The target is an acylphosphatase from Planctomycetota.

Target sequence: MEKTALKVIFSGRVQGVGFRYNVLSLAGGYRISGYVRNLRDGTVELFAQGDESETEAFINAVCRRMDRYIQDQYRTIVPVEPAIKDFRIKY

Starting antibody Fv, numbered sequentially along each chain, with H: and L: marking its heavy and light residues and target residues left unprefixed: VH: QVQLVQSGAEVKKPGASVKVSCKASGYTYTNYRINWVRQAPGQGLEWIGVINIHKGRSWLDQKFKDRVTITVDKSTSTAYMELSSLRSEDTAVYYCARDSLLRSYLKYWGQGTLVTVSS VL: EIVLTQSPATLSLSPGERATLSCRASESDPSNVISSLNWFQQKPGQPPKLLIHADSYLQSGVPSRFSGSGSGTDFTLTISSLEPEDFAVYFCQQHQFRPITFGGGTKVEIK

Backbone model:
Amino acid sequence: MEKTALKVIFSGRVQGVGFRYNVLSLAGGYRISGYVRNLRDGTVELFAQGDESETEAFINAVCRRMDRYIQDQYRTIVPVEPAIKDFRIKY
Amino acid sequence: QVQLVQSGAEVKKPGASVKVSCKASGYTYTNYRINWVRQAPGQGLEWIGVINIHKGRSWLDQKFKDRVTITVDKSTSTAYMELSSLRSEDTAVYYCARDSLLRSYLKYWGQGTLVTVSS
Amino acid sequence: EIVLTQSPATLSLSPGERATLSCRASESDPSNVISSLNWFQQKPGQPPKLLIHADSYLQSGVPSRFSGSGSGTDFTLTISSLEPEDFAVYFCQQHQFRPITFGGGTKVEIK
């Protein structure tokens, strides 16, 4: 079973709208680990890893839940981080 | 297969404007981005900006924000990049390039449009 | 803005030789560290062609003699045994943060 790690940078009205809390809430329904955090440029970074289908399903659920706030996103395949075992808000 | 076809070469004088078109064909998926990238003769690649087709929102590199407008006509699947107040250093081949929101890498490129700015 | 520095600027080699191209990323904000890189090939009169995404993932149709790797801010494209069609300019590129940036290029030319 091969893990996939994705990093997504969300742009738009994504800070100050409960974005990170919604992501954390959704993460509990998926077999993934990672983090979500605000960046200084006003974007939100989401890192998620797990089985490819689980990871894609999770990110797609975030996109559906937060669609009205998201104006663009960049999805990048990134190296897996084995030390990260849970999902949390990162500051 | 996805194709991006750009408008033909342009010769302009300093101070003029140019509008380059990029027509997308060969697919029905509308949730993608069109990037604009230029390359001066013998030089590297310089990103100008991008438009998210689905959301209709564009972003520009700060060096171009006052001179470039990026738009799209969804009915013709054509993106446009207009560069105003042309200078000789704007002489370059201008490319459009497409990525998708599923994987954000520039797989599909137009053939390029040479814009020459000379007095 | 993420600056990508490629080296060497020119690599003069013969067919059959191994080419090693380097790309180093720098950042002004520690929180905006890139974690993957793309590689493009460009021949005269043609648009850039995507070869590798996410450091090491070959695009469909790209020969297995091409490989990529990354460690920290240092990324490498390797061509194990140069073929005549491999003599071209190669660019690294990041797309995690706006503006999207490219390296200055490495020209691989026949010695």

All structures and outcomes here are computed predictions, untested by experiment.

What would you expect H:R103Y with L:I34Y to do to binding? H:Arg103, in CDR-H3, forms salt bridges with Glu52 and Glu56 and rests on Ile77, while L:Ile34, in CDR-L1, has no stable contact.

They are predicted to strengthen it greatly, and this variant becomes the baseline. H:Tyr103 hydrogen-bonds to Glu56 and lies along Arg75, Thr76 and Ile77. L:Tyr34 hydrogen-bonds to Glu81 and, through its backbone, to Lys7. Tyrosine's broad ring and polar tip may suit both sites, though neither substitution can be credited alone.

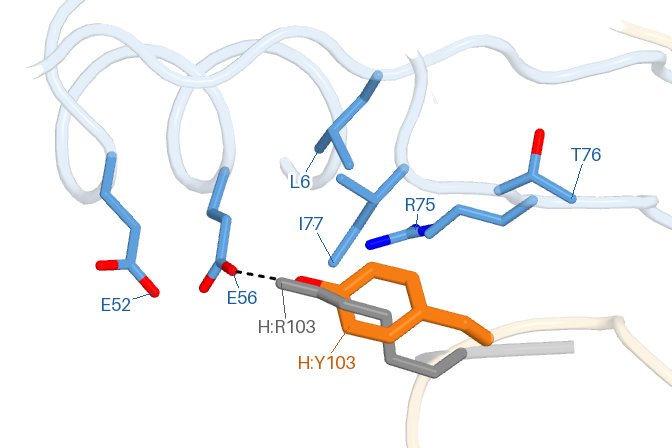
H:R103Y, with the old side chain gray, the new one orange, and target residues including Glu52, Glu56 and Ile77 blue. Throughout, dashed lines are the polar contacts of just the one model drawn; the discussion ignores those that don't recur across predictions.

True or false: H:Y105A with L:H95Q would outperform the baseline? H:Tyr105 in CDR-H3 touches Thr76, and L:His95 in CDR-L3 touches Tyr74 and Thr76.

False, it is predicted to underperform. H:Ala105 has no lasting contact, L:Gln95 keeps only Tyr74, and the binder shifts. Removing the rings around Thr76 may loosen the fit.

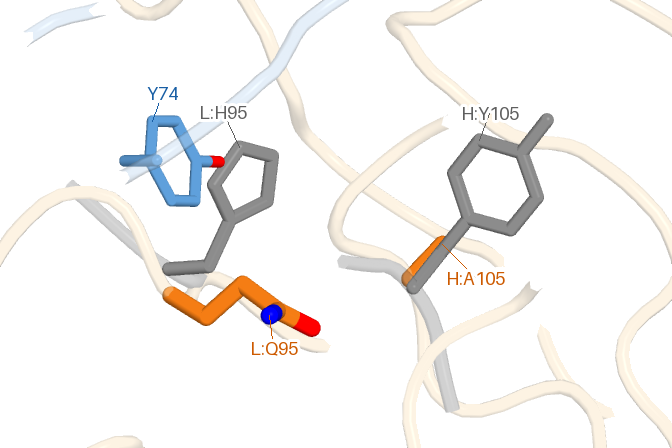
L:H95Q and H:Y105A with Tyr74, the old binder overlaid on the new pose.

Suppose you introduce H:R33G and L:F97K. H:Arg33 in CDR-H1 pairs with Asp72 and hydrogen-bonds to the Gln73 backbone, while L:Phe97 in CDR-L3 lies against Leu39, Arg40 and Asp41. What happens to binding?

Predicted binding falls sharply. The binder cannot be placed reliably, so its new contacts are unknown. Giving up both a charge pair and aromatic packing is a plausible cause.

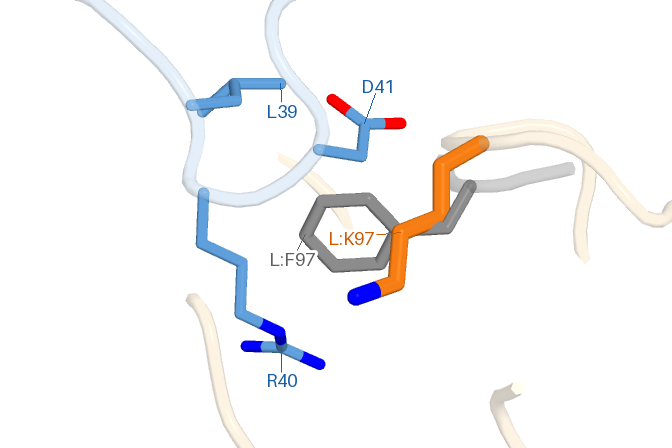
L:F97K near Leu39, Arg40 and Asp41, the variant overlaid on the baseline pose.

H:Ser104 in CDR-H3 sits against Tyr74 and hydrogen-bonds with it and the Arg75 backbone, whereas L:Ser56 in CDR-L2 has no regular partner. What, if anything, would H:S104F with L:S56W do to binding?

The prediction is weaker binding. L:Trp56 reaches Pro79, and H:Phe104 keeps the backbone pairing with Arg75. Phenylalanine cannot supply serine's side-chain hydrogen bond, a loss that may outweigh the added packing.

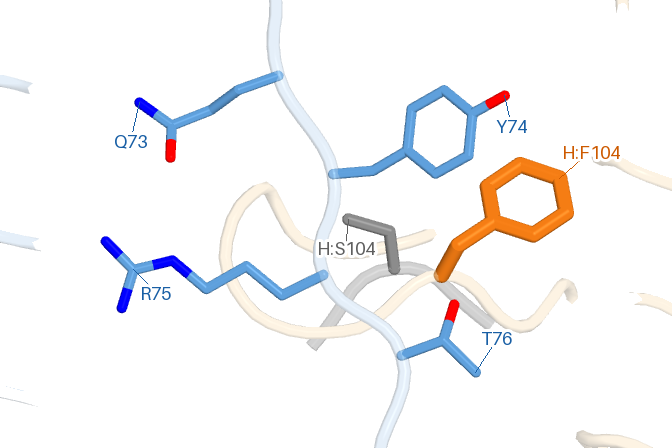
H:S104F beside Gln73, Tyr74, Arg75 and Thr76.

True or false: L:V33Y, at a CDR-L1 position with no stable target contact, would beat the baseline?

False, it is predicted to fall far behind. L:Tyr33 only grazes Lys7 and Thr76, the binder moves, and H:Asn52 loses Asp72. The larger ring may be hard to accommodate without disturbing the wider interface.

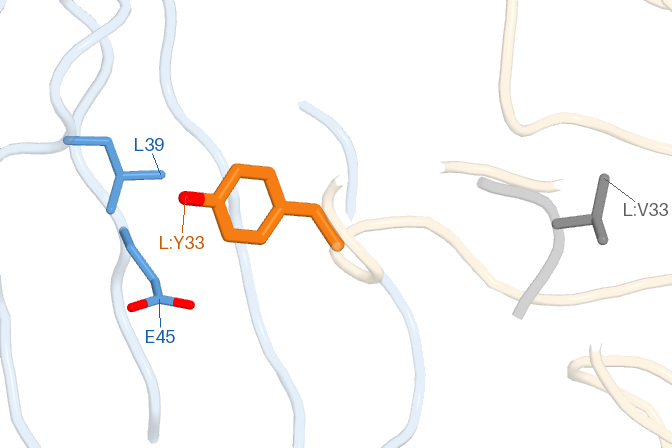
L:V33Y with Leu39 and Glu45, the old binder overlaid on the new pose.

What happens if you introduce H:S104R and L:Q96T? H:Ser104 holds Tyr74 and Arg75, and L:Gln96 in CDR-L3 hydrogen-bonds to Lys7 and Glu45.

Computed binding drops steeply, and no dependable pose emerges. Arginine may crowd the target strand and threonine may be too short to reach glutamine's partners, but neither effect is isolated.

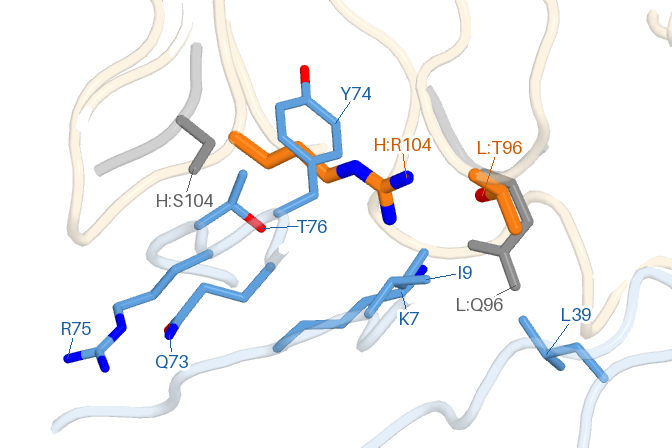
H:S104R and L:Q96T with Lys7, Tyr74 and Arg75, the variant overlaid on the baseline pose.

How would you expect H:Y103M with L:Q96Y to affect binding? H:Tyr103 bonds to Glu56 and covers Arg75 to Ile77, while L:Gln96 bonds to Lys7 and Glu45.

They are predicted to weaken it greatly. H:Met103 touches Leu6, Thr76 and Ile77 but gives up Glu56 and Arg75. L:Tyr96 presses against Lys7, Ile9 and Leu39 and hydrogen-bonds to Arg37 and Glu45. The lost bonds to Glu56 and Lys7 may matter, though such ample contacts do not readily explain so large a drop.

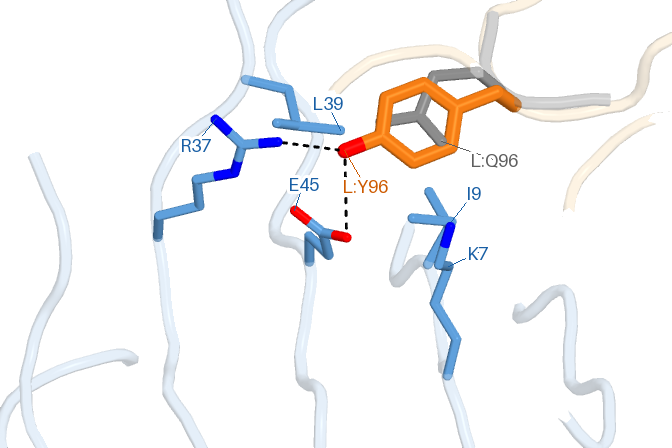
L:Q96Y among Lys7, Ile9, Arg37, Leu39 and Glu45.

Suppose you introduce H:L102R in CDR-H3, where the leucine only brushes Arg75. What happens to binding?

Predicted binding increases, and this variant becomes the baseline. H:Arg102 forms a salt bridge with Glu56. It probably helps by returning a positive charge to the acidic helix that H:Arg103 once engaged, while H:Tyr103 stays in place.

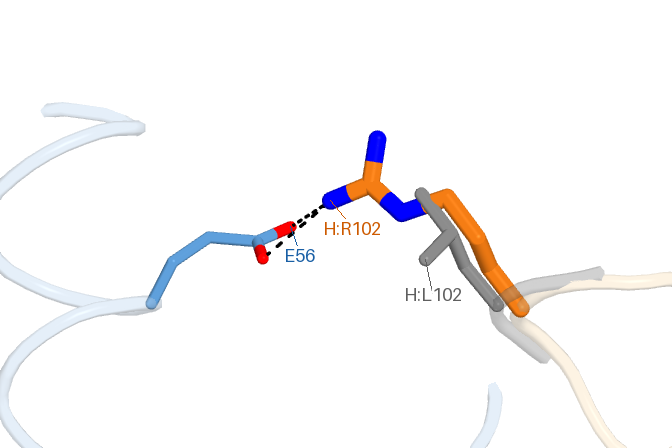
H:L102R beside Glu56.

True or false: H:N52D with L:N32E would bind better than the baseline? H:Asn52 in CDR-H2 hydrogen-bonds to Asp72, and L:Asn32 in CDR-L1 to Arg37.

False, modelled binding is far poorer. H:Asp52 loses Asp72, and L:Glu32 merely skims Arg37 and Leu39 without forming a salt bridge. Repulsion between H:Asp52 and Asp72 is a likely contributor.

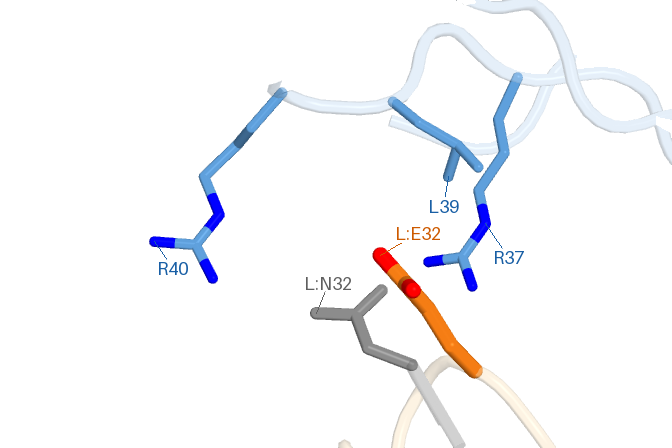
L:N32E near Arg37, Leu39 and Arg40.

H:Ser104 nestles against Tyr74 and Arg75, and L:Arg98 in CDR-L3 forms a salt bridge with Asp72. What should H:S104N with L:R98I do to binding?

They are expected to weaken it. H:Asn104 preserves serine's hydrogen bonds, though not its packing against Arg75. L:Ile98 makes a backbone hydrogen bond to Asp41 but cannot pair with Asp72, which may be the costlier change.

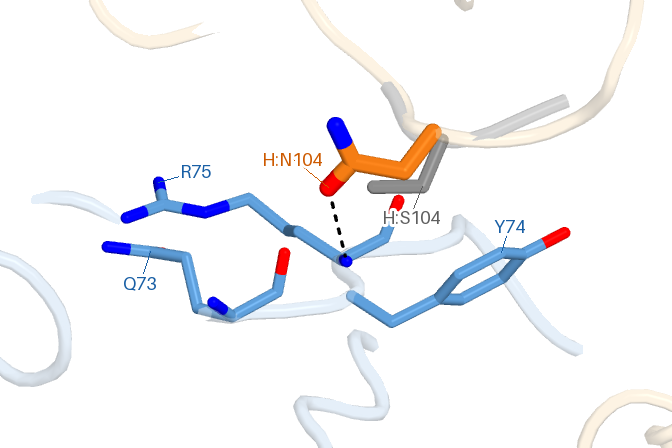
H:S104N beside Gln73, Tyr74 and Arg75.

True or false: H:Y105S with L:R98Y would outperform the baseline? Here H:Tyr105 touches Thr76 and hydrogen-bonds to the Ile77 backbone, and L:Arg98 pairs with Asp72.

False, it underperforms in the prediction. H:Ser105 scarcely reaches Tyr74, L:Tyr98 offers Asp72 a neutral hydrogen bond, and H:Arg33 loses its bond to Gln73. Both the missing ring at H:105 and the missing charge at L:98 could contribute.

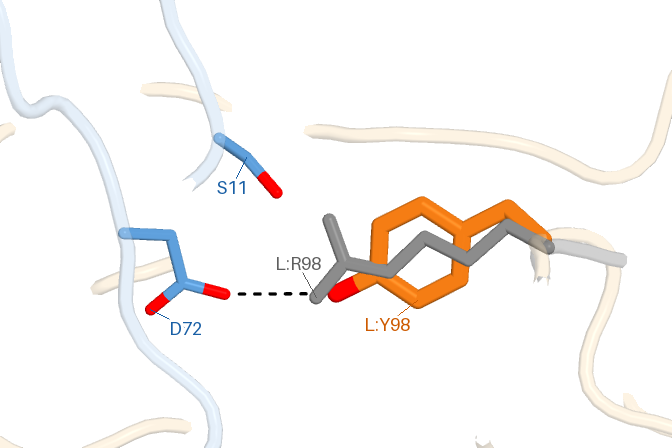
L:R98Y with Ser11 and Asp72.

What happens to binding with H:S104P alone, replacing the serine that hydrogen-bonds with Tyr74 and Arg75?

Predicted binding decreases. H:Pro104 still touches Arg75, but the hydrogen bonds disappear. Proline has neither a backbone NH nor a hydroxyl, which probably leaves it unable to pair with this strand as serine does.

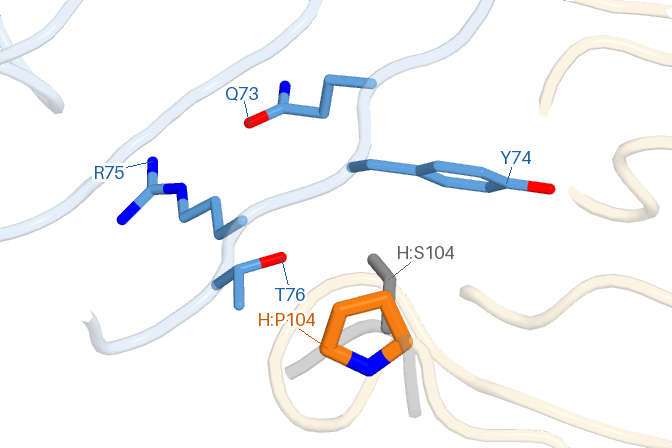
H:S104P alongside Gln73, Tyr74, Arg75 and Thr76.

What would you expect from H:R33K with H:L101E? H:Arg33 engages Asp72 and the Gln73 backbone, while H:Leu101 in CDR-H3 has no persistent contact in the baseline.

Binding is predicted to strengthen, and both substitutions join the baseline. H:Lys33 keeps arginine's interactions, and H:Glu101 finds no stable partner. Elsewhere L:His53 gains Ile77 and H:Tyr103 loses Leu6. Lysine appears sufficient for Asp72, but the contacts do not clearly explain the gain.

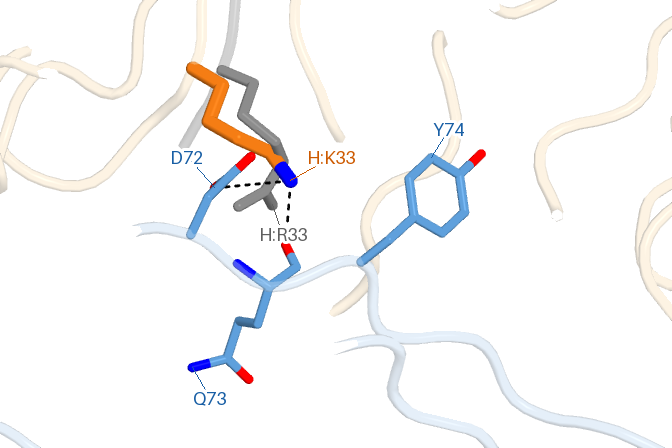
H:R33K with Asp72, Gln73 and Tyr74.

True or false: H:R57N with L:V33Y would improve on the baseline? H:Arg57 in CDR-H2 leans on Gln71, and L:Val33 has no regular contact.

False, predicted binding is much weaker. H:Asn57 hydrogen-bonds to Gln71 and the L:Tyr33 backbone to Lys7, but H:Asn52 loses Asp72 and L:Ser31 loses its backbone bond to Arg37. Its showing alone makes the tyrosine the likelier cause.

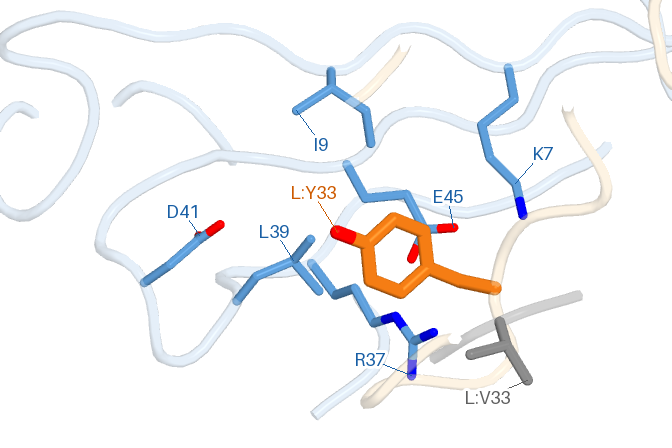
L:V33Y with target residues including Lys7, Arg37 and Leu39.

Suppose you combine H:T30M in CDR-H1 with L:V33Y, where neither existing residue holds the target. What happens to binding?

Modelled binding decreases greatly. Neither new side chain settles on the target, the pose changes, and H:Asn52 again parts from Asp72. This resembles L:V33Y alone, suggesting that methionine does little to compensate.

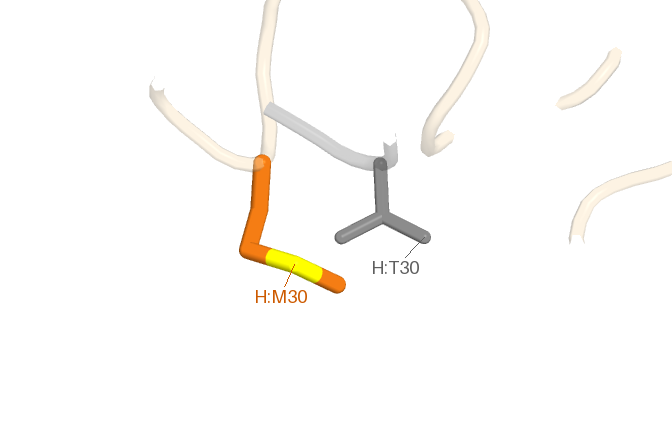
H:T30M, the old binder overlaid on the new pose, with no target residue close enough to draw.

H:Arg57 rests on Gln71, and L:Phe97 on Leu39, Arg40 and Asp41. How would H:R57N with L:F97M change binding, if at all?

They are predicted to weaken it greatly. L:Met97 keeps the same neighbours, but H:Asn57 hardly meets Gln71, and H:Lys55 loses its bonds to the Asp67 and Ile70 backbones. A looser CDR-H2 may be responsible, although methionine could also fit less well than the ring.

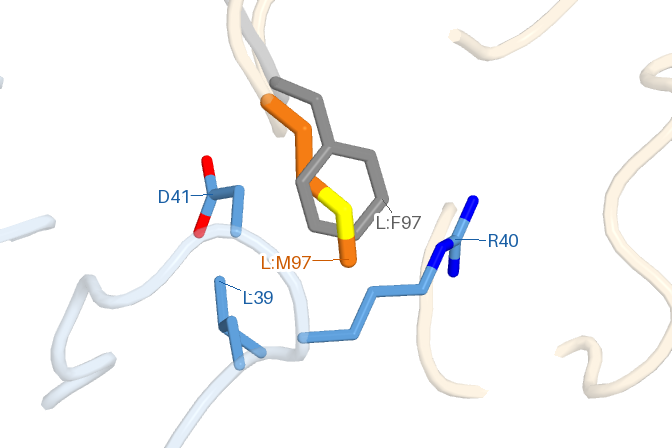
L:F97M against Leu39, Arg40 and Asp41.

True or false: L:V33Y with L:F97M would outperform the baseline? L:Val33 lacks a stable partner, while L:Phe97 covers Leu39 to Asp41.

False, it is predicted to underperform. L:Tyr33 just brushes Arg37, L:Met97 loses hold of the target, and the binder shifts, separating H:Asn52 from Asp72. The tyrosine probably disturbs the fit here too.

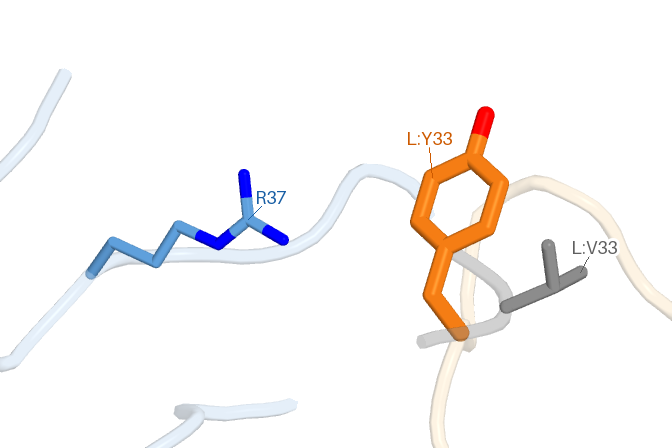
L:V33Y near Arg37.

The best design carries H:R33K, H:L101E, H:L102R, H:R103Y and L:I34Y. Its interface is modelled with confidence, and it is predicted to bind far better than the starting design.

Its sequence is: VH: QVQLVQSGAEVKKPGASVKVSCKASGYTYTNYKINWVRQAPGQGLEWIGVINIHKGRSWLDQKFKDRVTITVDKSTSTAYMELSSLRSEDTAVYYCARDSERYSYLKYWGQGTLVTVSS VL: EIVLTQSPATLSLSPGERATLSCRASESDPSNVYSSLNWFQQKPGQPPKLLIHADSYLQSGVPSRFSGSGSGTDFTLTISSLEPEDFAVYFCQQHQFRPITFGGGTKVEIK

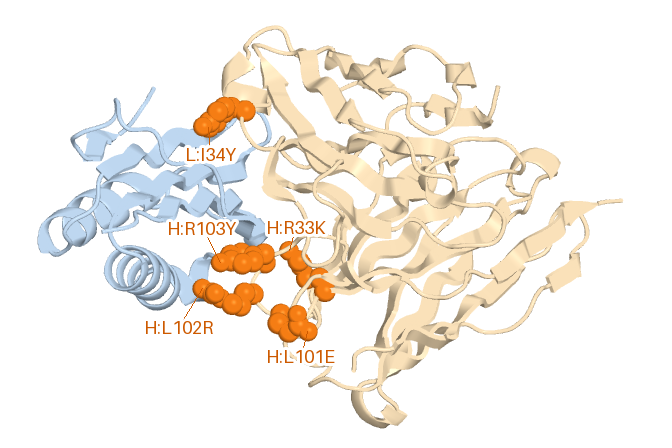
The whole final complex, with the target pale blue, the binder pale orange and side chains that differ from the start as orange spheres.

The predictions favor a binder that follows the target strand from Gln71 to Ile77 and meets nearby acids with positive charge. Along the strand, they prefer a small hydrogen-bonding serine at H:104, with rings at H:Tyr103, H:Trp59 and L:His95. Asp72 is served by H:Lys33, L:Arg98 and the neutral H:Asn52, Asp67 by H:Lys55, and Glu52 and Glu56 by H:Arg102. The light chain widens the interface with aromatic L:Tyr34 at Glu81, polar L:Gln96 at Lys7 and aromatic L:Phe97 across Leu39 to Asp41.

The clearest things to avoid are tyrosine at L:33 and proline at H:104, since each lowers predicted binding on its own. Paired substitutions argue less directly against placing an acid beside Asp72, removing its positive partners, or replacing H:Arg57 or H:Tyr105. As L:Val33 suggests, a position with no target contact does not necessarily have room for a larger side chain.